# Shaping a minibinder against a bacterial thioredoxin peroxidase

Our target was a bacterial thioredoxin peroxidase, an enzyme that reduces peroxides.

Target sequence: MARKRKRNYHELHLNELAPDFEVATISGVIRLSDYRGRWVVLFSHPADFTPVCTSEIVRLAELYQQFRALNCEIIGLSVDSQYTHVAWLDAIRKSCGIKVPFPIIDDQGRKIANKYGMIHPDSSTTCTVRSTFIIDDEGRLRMLQHYPIWVGRSLDEILRVLQAAQTSDREGVALPESWHPGDAAVDLPAEPLAASKNSLSEWFSSIKKDVFARHH

The site combined a helix bearing nonpolar and charged side chains with the loops around it. Against it sat a minibinder of 65 residues and three helices.

Starting binder sequence: MSLTLEDVEKMSDEELLAMAREAAKSIEGYASYAPPGFTPLNERSPKELREMFRETHEDIKEANQ

A model of the two together, with the target as the first chain:
Amino acid sequence: MARKRKRNYHELHLNELAPDFEVATISGVIRLSDYRGRWVVLFSHPADFTPVCTSEIVRLAELYQQFRALNCEIIGLSVDSQYTHVAWLDAIRKSCGIKVPFPIIDDQGRKIANKYGMIHPDSSTTCTVRSTFIIDDEGRLRMLQHYPIWVGRSLDEILRVLQAAQTSDREGVALPESWHPGDAAVDLPAEPLAASKNSLSEWFSSIKKDVFARHH
Amino acid sequence: MSLTLEDVEKMSDEELLAMAREAAKSIEGYASYAPPGFTPLNERSPKELREMFRETHEDIKEANQ
Repeated sequence: MARKRKRNYHELHLNELAPDFEVATISGVIRLSDYRGRWVVLFSHPADFTPVCTSEIVRLAELYQQFRALNCEIIGLSVDSQYTHVAWLDAIRKSCGIKVPFPIIDDQGRKIANKYGMIHPDSSTTCTVRSTFIIDDEGRLRMLQHYPIWVGRSLDEILRVLQAAQTSDREGVALPESWHPGDAAVDLPAEPLAASKNSLSEWFSSIKKDVFARHH
Repeated sequence: MSLTLEDVEKMSDEELLAMAREAAKSIEGYASYAPPGFTPLNERSPKELREMFRETHEDIKEANQ
């Protein structure tokens, strides 16, 4: 007789306040609520010193200045010790000449990982999956994703969504599939434009006009 | 246990070496991924270990200036 294991994790919803935390890192004590006024990407990985995780951290380091330019900080997290984190970053510096410019949380007790739902027991009971959280300058969750342990994330996509969320906030617009900076956006009408038009062609032209008019 | 640079600077050499031995065990299965010239943690001097922490701290500090 097989017993079904009861899931016991918190489910986060977009636009709620991200759970706060306070933790010592090599760069000092970080408290998430101290980041108000700046966006934060919280980024968990399964294990230090592994190839897929290393490729992700290196890509984040390469993109870091673009995140900074968007008023966004990066905070890493895994269940490895701070000592192991520092050794890993030292190995990356020595092998690639790459300085990893953001702190990584030592979450050995899984307190933060559990608050954020990063532990998926059917994948692993001891380490996180590949979770990403975009937290805005008011501390609200704007995007989250959970990737399989064996599939590396696209950090370029995370940067794209950050820019999209900021553009939507600033301009009050909707952003089409695969929107990138410079692409057009869509105003939401006060009443349905399609309902007031006699053809699909007119509806489509209205959408294209709005999208192109908001480009910049 | 979470660890700041200030905590590391206050550690005795004995404490720092003990932590290096434990960390070296935790990454032992990944030794083949280490780059050429990477010195195992349990083979580093206390001075080298403190410098590793200082360099990592500086990397983060410089990026946030």

All structures and binding effects here were inferred by computation, not observed in experiments. Each mutant was built on, and compared with, the best design so far, which we will call the baseline.

## 1. A20E/F38L

A20E/F38L scored below the baseline. In binder helix 2, Glu20 kept alanine's contact with target Tyr83. The binder's loop residue Phe38 had rested on target Phe49 and Ala91, whereas leucine met Lys94 instead. Losing the broad aromatic ring may have loosened this loop, though either mutation could have been responsible.

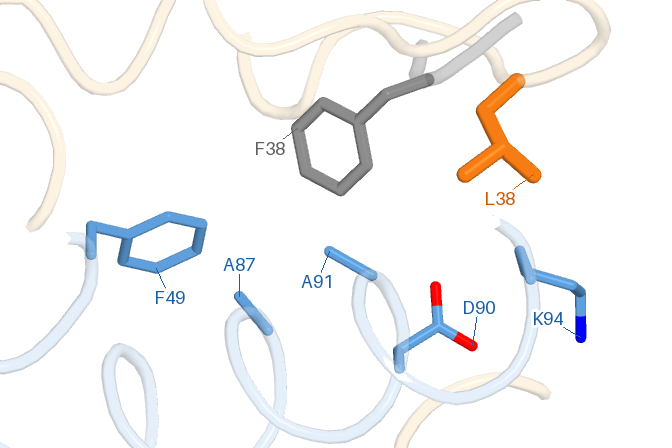
F38L near target Phe49, Ala91 and Lys94, with the old side chain gray, the new one orange and target residues blue. Only one of the repeated predictions is pictured each time, with dashes for its possible hydrogen bonds; the text goes by what most predictions agree on, which may be fewer bonds.

## 2. E55D/D59E

Swapping two acids in helix 3, E55D/D59E, was expected to hurt. Both had formed salt bridges with target Arg93. Binder Glu59 kept its bridge, but the shorter Asp55 lost touch with Arg93 while staying near target Asp90, plausibly leaving repulsion with nothing to offset it.

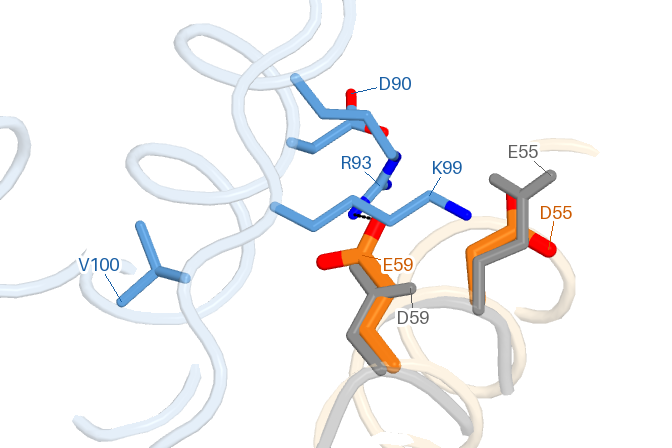
E55D and D59E beside target Asp90, Arg93 and Lys99.

## 3. M19L/F38Y

M19L/F38Y scored level with the baseline and was not kept. In helix 2, Leu19 lay against target Tyr83, as methionine had. Binder Tyr38 left target Phe49, but touched Asp90, Ala91 and Lys94 and hydrogen-bonded to the Ala87 backbone, perhaps an even trade.

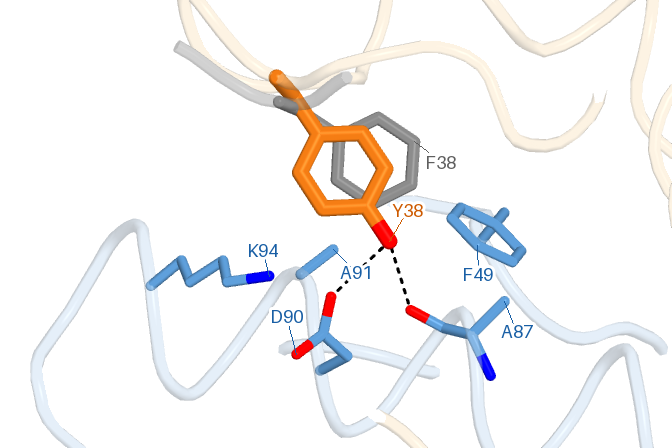
F38Y among target Phe49, Ala87, Asp90, Ala91 and Lys94.

## 4. T4H/I60N

T4H/I60N was a poorer predicted binder. Near the binder's N-terminus, Thr4 had touched target Ala24 and Gly28, while Ile60 in helix 3 nestled against target Ser27, Pro101, Phe102 and Pro103. Polar asparagine might suit that largely nonpolar patch badly, but the mutant could not be placed reliably, so its contacts were unknown.

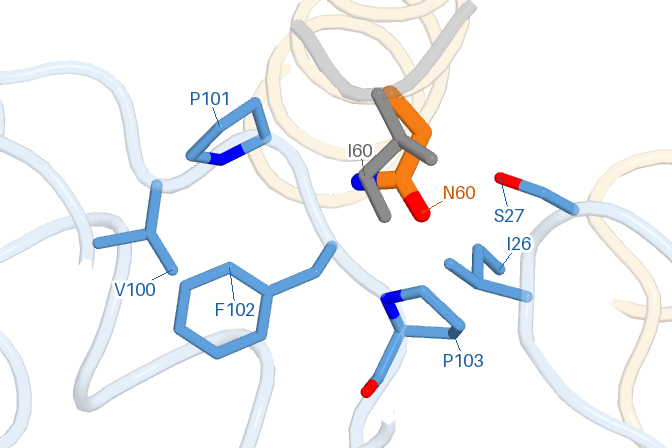
I60N with target Ser27, Pro101, Phe102 and Pro103.

## 5. I60R/A63L

With I60R/A63L, the design scored below the baseline. Binder Arg60 retained isoleucine's neighbors but brought a charge among them. At the end of helix 3, Leu63 touched target Lys99 and Pro101, losing alanine's contact with Tyr64 and its backbone hydrogen bond to Arg68. Either the charge or the added bulk could have been costly.

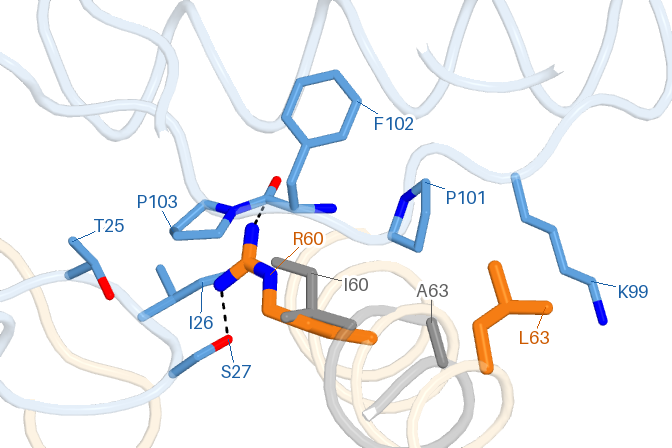
I60R and A63L near target Ser27, Lys99, Pro101 and Phe102.

## 6. M52I/F53Y

M52I/F53Y was expected to make little difference, so the baseline stood. In helix 3, Ile52 held on to target Val86 and Asp90 but lacked methionine's reach to Tyr83 and Ala87. Binder Tyr53 preserved the ring's contacts with target Ile26, Tyr83 and Val86 and added Gln82. Gains and losses may have balanced.

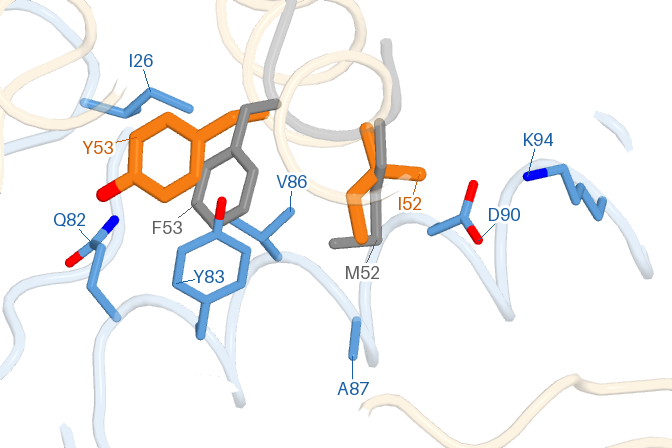
M52I and F53Y facing target Ile26, Gln82, Tyr83 and Val86.

## 7. A20L/R44M

A20L/R44M gave a poorer predicted binder. Binder Leu20 still met target Tyr83, although neighboring Met19 no longer did. In the binder's long loop, Arg44 had formed a salt bridge with target Asp90, and uncharged methionine found no lasting partner. That lost pairing was a plausible cause.

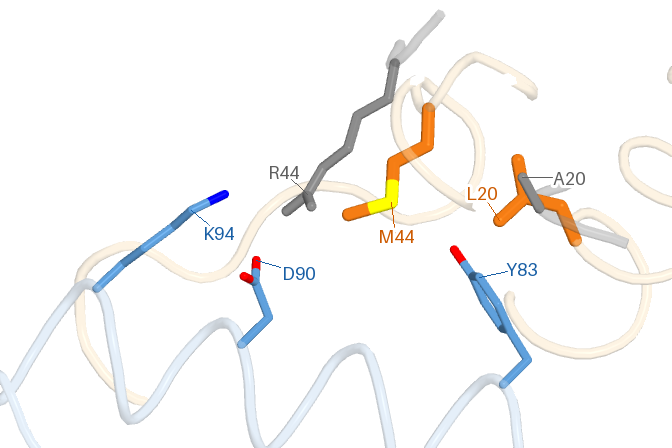
A20L and R44M with target Tyr83, Asp90 and Lys94.

## 8. L5I/Y30R

L5I/Y30R scored above the baseline and replaced it. In helix 1, Ile5 preserved leucine's packing and backbone hydrogen bond with target Ile26. The binder's loop residue Tyr30 had leaned on target Phe49 and Thr50. Arginine kept Phe49, hydrogen-bonded to the Asp48 backbone and formed a salt bridge with Asp80. Matching this acidic corner with a positive charge probably helped, though neither mutation was tested alone.

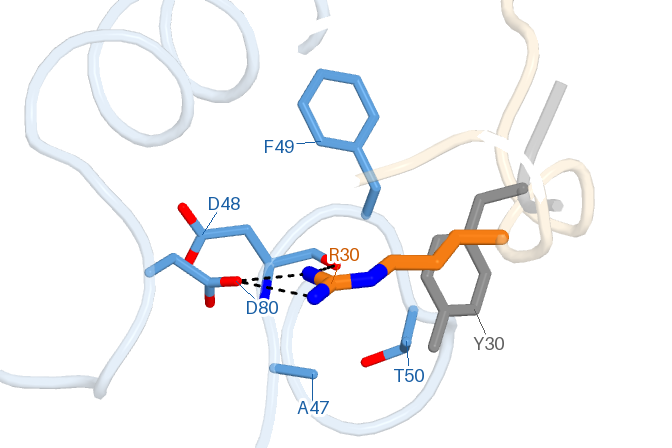
Y30R beside target Asp48, Phe49, Thr50 and Asp80.

## 9. R44L/E55S

R44L/E55S was expected to hurt. Binder Leu44 could not replace the salt bridge to target Asp90, and little Ser55 only grazed target Arg93, the glutamate's former partner. Binder Thr56 also lost its hydrogen bond to that arginine. Removing these charges relieved some repulsion, but apparently sacrificed more attraction.

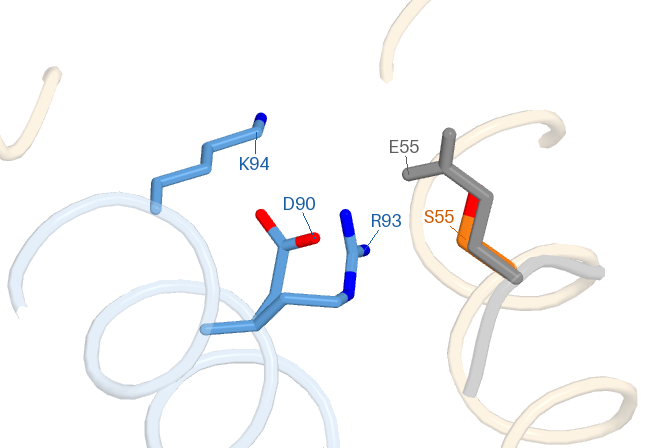
E55S near target Asp90, Arg93 and Lys94.

## 10. A20L/A23S

A20L/A23S scored far below the baseline. Both helix 2 alanines had sat against target Tyr83. Now binder Leu20 had no stable contact, and Ser23 hydrogen-bonded to target Ser81 instead. Binder Leu16, Leu49 and Met52 lost Tyr83 too, suggesting that added bulk, polarity or both had disturbed the fit around that ring.

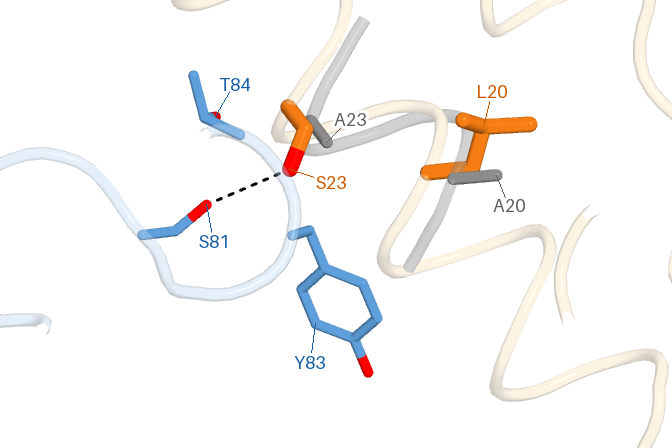
A20L and A23S beside target Ser81, Tyr83 and Thr84.

## 11. S32N/R44Y

The loop mutant S32N/R44Y was a poorer predicted binder. Binder position 32 had no consistent target contact before or after, while Tyr44 merely brushed target Asp90 and Lys94. Every mutant lacking Arg44 had fallen short, which pointed to its salt bridge, although each carried another mutation.

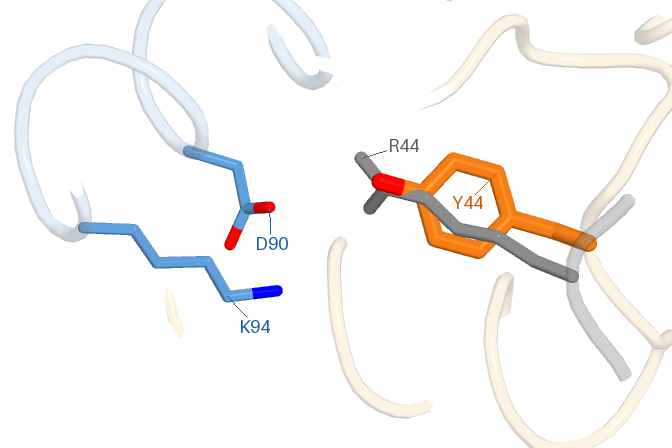
R44Y next to target Asp90 and Lys94.

## 12. A34Y/T56V

A34Y/T56V was expected to help, and became the baseline. In the binder's loop, Tyr34 reached target Phe49, where alanine had made no regular contact. In helix 3, Val56 gave up threonine's hydrogen bond to target Arg93, kept Val86 and Leu89, and added Asp90. The gain could have come from the new aromatic contact, a better nonpolar match at position 56, or both.

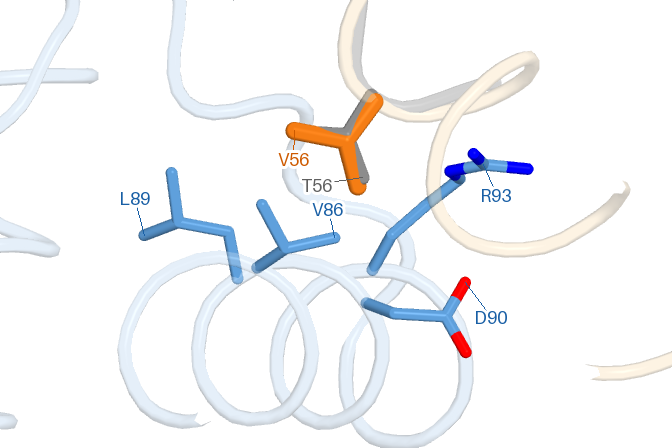
T56V against target Val86, Leu89, Asp90 and Arg93.

## 13. M19K/H57S

M19K/H57S produced a better predicted binder and was carried forward. Binder Lys19 lay along target Tyr83, as methionine had. In helix 3, Ser57 kept histidine's contact with target Ile26 and added a hydrogen bond to its backbone, while binder Ile60 and Lys61 picked up target Ser27. The smaller residue may have let the helix settle closer, though its contribution was not isolated.

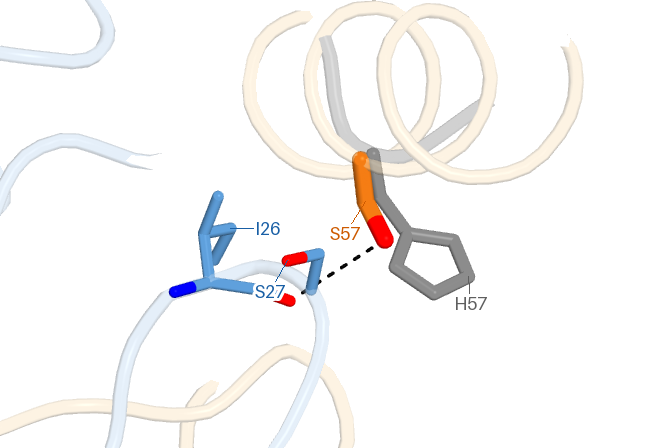
H57S beside target Ile26 and Ser27.

## 14. Y33L/L41I

Y33L/L41I scored below the baseline. In the binder's loop, Tyr33 had covered target Thr50 and Pro51, but leucine met Thr54 instead. Binder Ile41 kept target Ala87 and lost Tyr83, while binder Phe38 shifted away from target Phe49 and Ala87. This loop seemed to need particular shapes, beyond simple hydrophobicity.

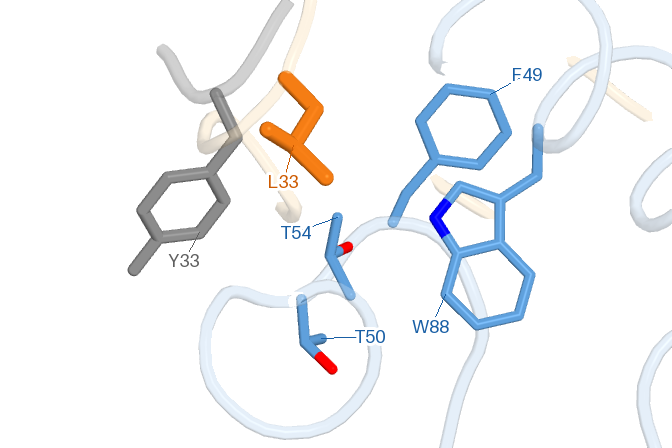
Y33L, with the old binder laid onto the new pose, near target Phe49, Thr50, Thr54 and Trp88.

## 15. E55Q/V56Y

E55Q/V56Y scored about the same as the baseline and was set aside. Binder Gln55 still touched target Arg93, shedding both the salt bridge and the like-charge pairing with Asp90. Binder Tyr56 hydrogen-bonded to the backbone of target Phe102 and Ile104, but binder Ser57 lost its bond to target Ile26. The new bonds may simply have offset the losses.

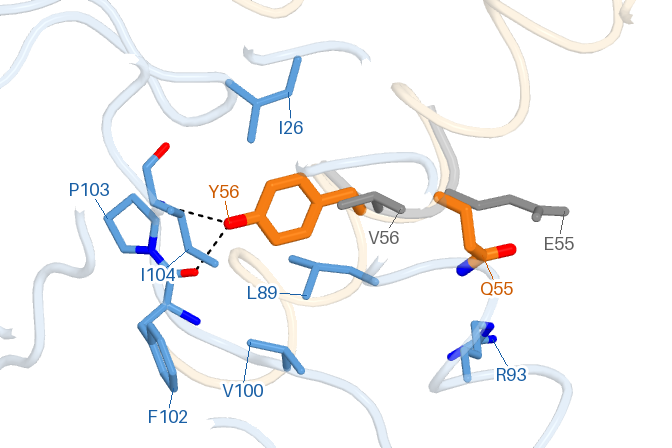
E55Q and V56Y among target Ile26, Leu89, Arg93, Phe102 and Ile104.

## 16. P35T/M52R

P35T/M52R was expected to hurt badly. The binder's loop residue Pro35 had rested on target Ala91, whereas threonine only skimmed Ser95. Binder Arg52 gained a salt bridge with target Asp90, but abandoned Val86 and Ala87 and approached positively charged Lys94. The bridge apparently could not make up for lost nonpolar packing, a more flexible loop, or both.

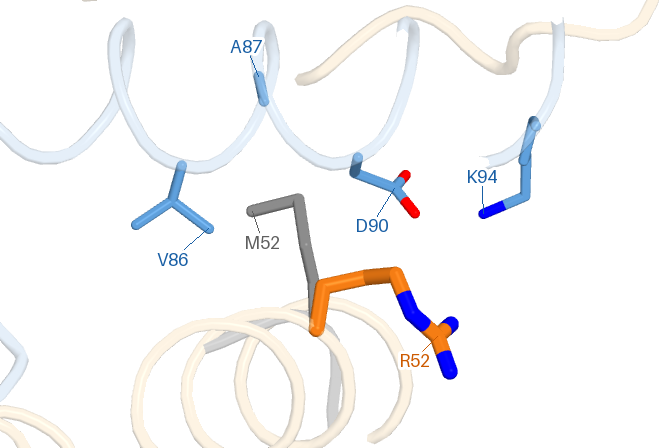
M52R facing target Val86, Ala87, Asp90 and Lys94.

## 17. K19P/F53I

K19P/F53I was a comparable predicted binder, leaving the baseline in place. Binder Pro19 still met target Tyr83, while Ile53 left that ring and scarcely reached target Ile26 and Val86. Binder Leu3 and Ile5 also lost their backbone hydrogen bonds to Ile26. The contacts did not explain this tolerance, especially as proline usually strains a helix.

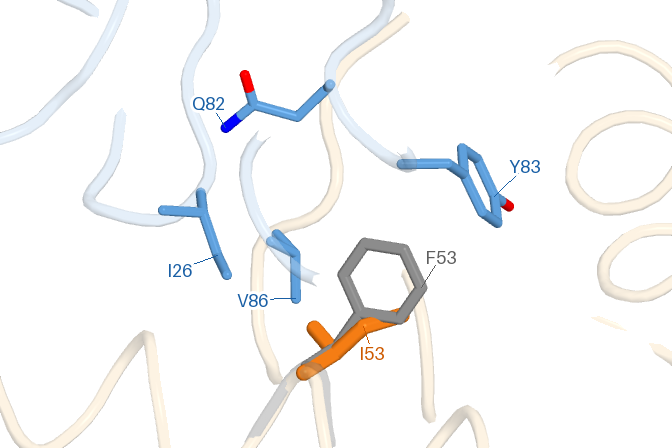
F53I near target Ile26, Gln82, Tyr83 and Val86.

## 18. T4L/A63G

T4L/A63G was expected neither to help nor to hurt, and was not adopted. Binder Leu4 touched target Gly28 as well as Ala24. Binder Gly63 lost target Pro101, but its backbone bonded to Tyr64 as well as Arg68. These peripheral positions seemed to allow small trades.

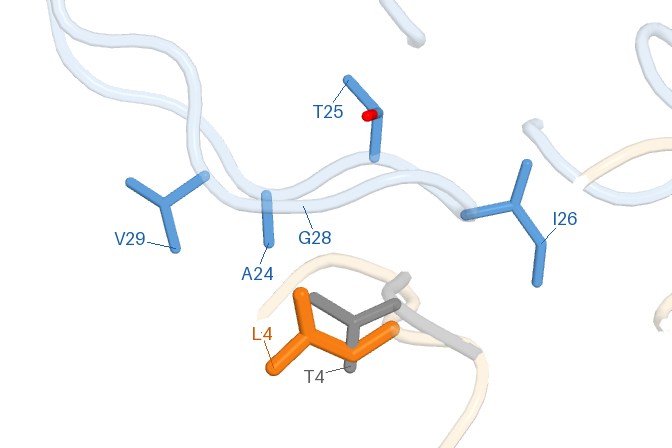
T4L alongside target Ala24, Ile26 and Gly28.

## What this target wants from a binder

The best design was mutant 13, which had accumulated L5I/M19K/Y30R/A34Y/T56V/H57S. It was a far better predicted binder than the start, with a confidently modelled interface.

Final binder sequence: MSLTIEDVEKMSDEELLAKAREAAKSIEGRASYYPPGFTPLNERSPKELREMFREVSEDIKEANQ

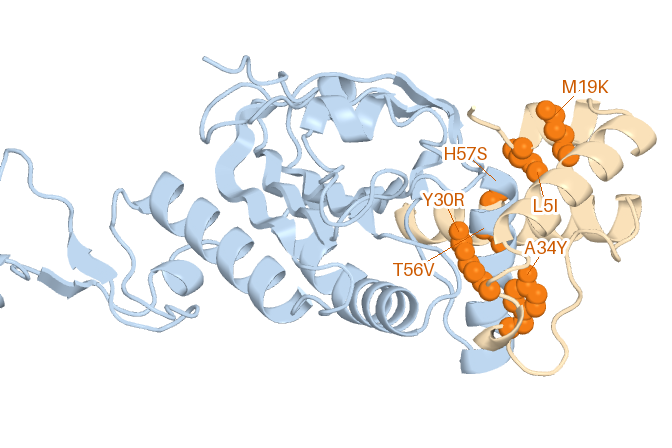
The final complex, with the target pale blue, the binder pale orange and side chains that differ from the start as orange spheres.

Because mutations came in pairs, our lessons about single positions remain inferences. The predictions favored a nonpolar face on helix 3, with binder Met52, Phe53 and Val56 around target Val86, and binder Ile60 against target Pro101 to Pro103. They also favored small residues at binder positions 20 and 23 near target Tyr83, and aromatic rings at binder positions 33, 34 and 38, spanning target Phe49, Pro51 and Ala91.

Around that surface, the preferred designs paired binder Arg30 with target Asp80, binder Arg44 with target Asp90, and binder Glu55 and Asp59 with target Arg93. A small hydrogen-bond donor at binder position 57 suited the backbone of target Ile26.

The predictions argued against removing the binder's Arg44, shortening residue 55, replacing its loop aromatics with leucine, enlarging the alanines at 20 and 23, or putting charged or polar groups at 52 and 60. New polar contacts were favored most when the packing around them stayed largely intact.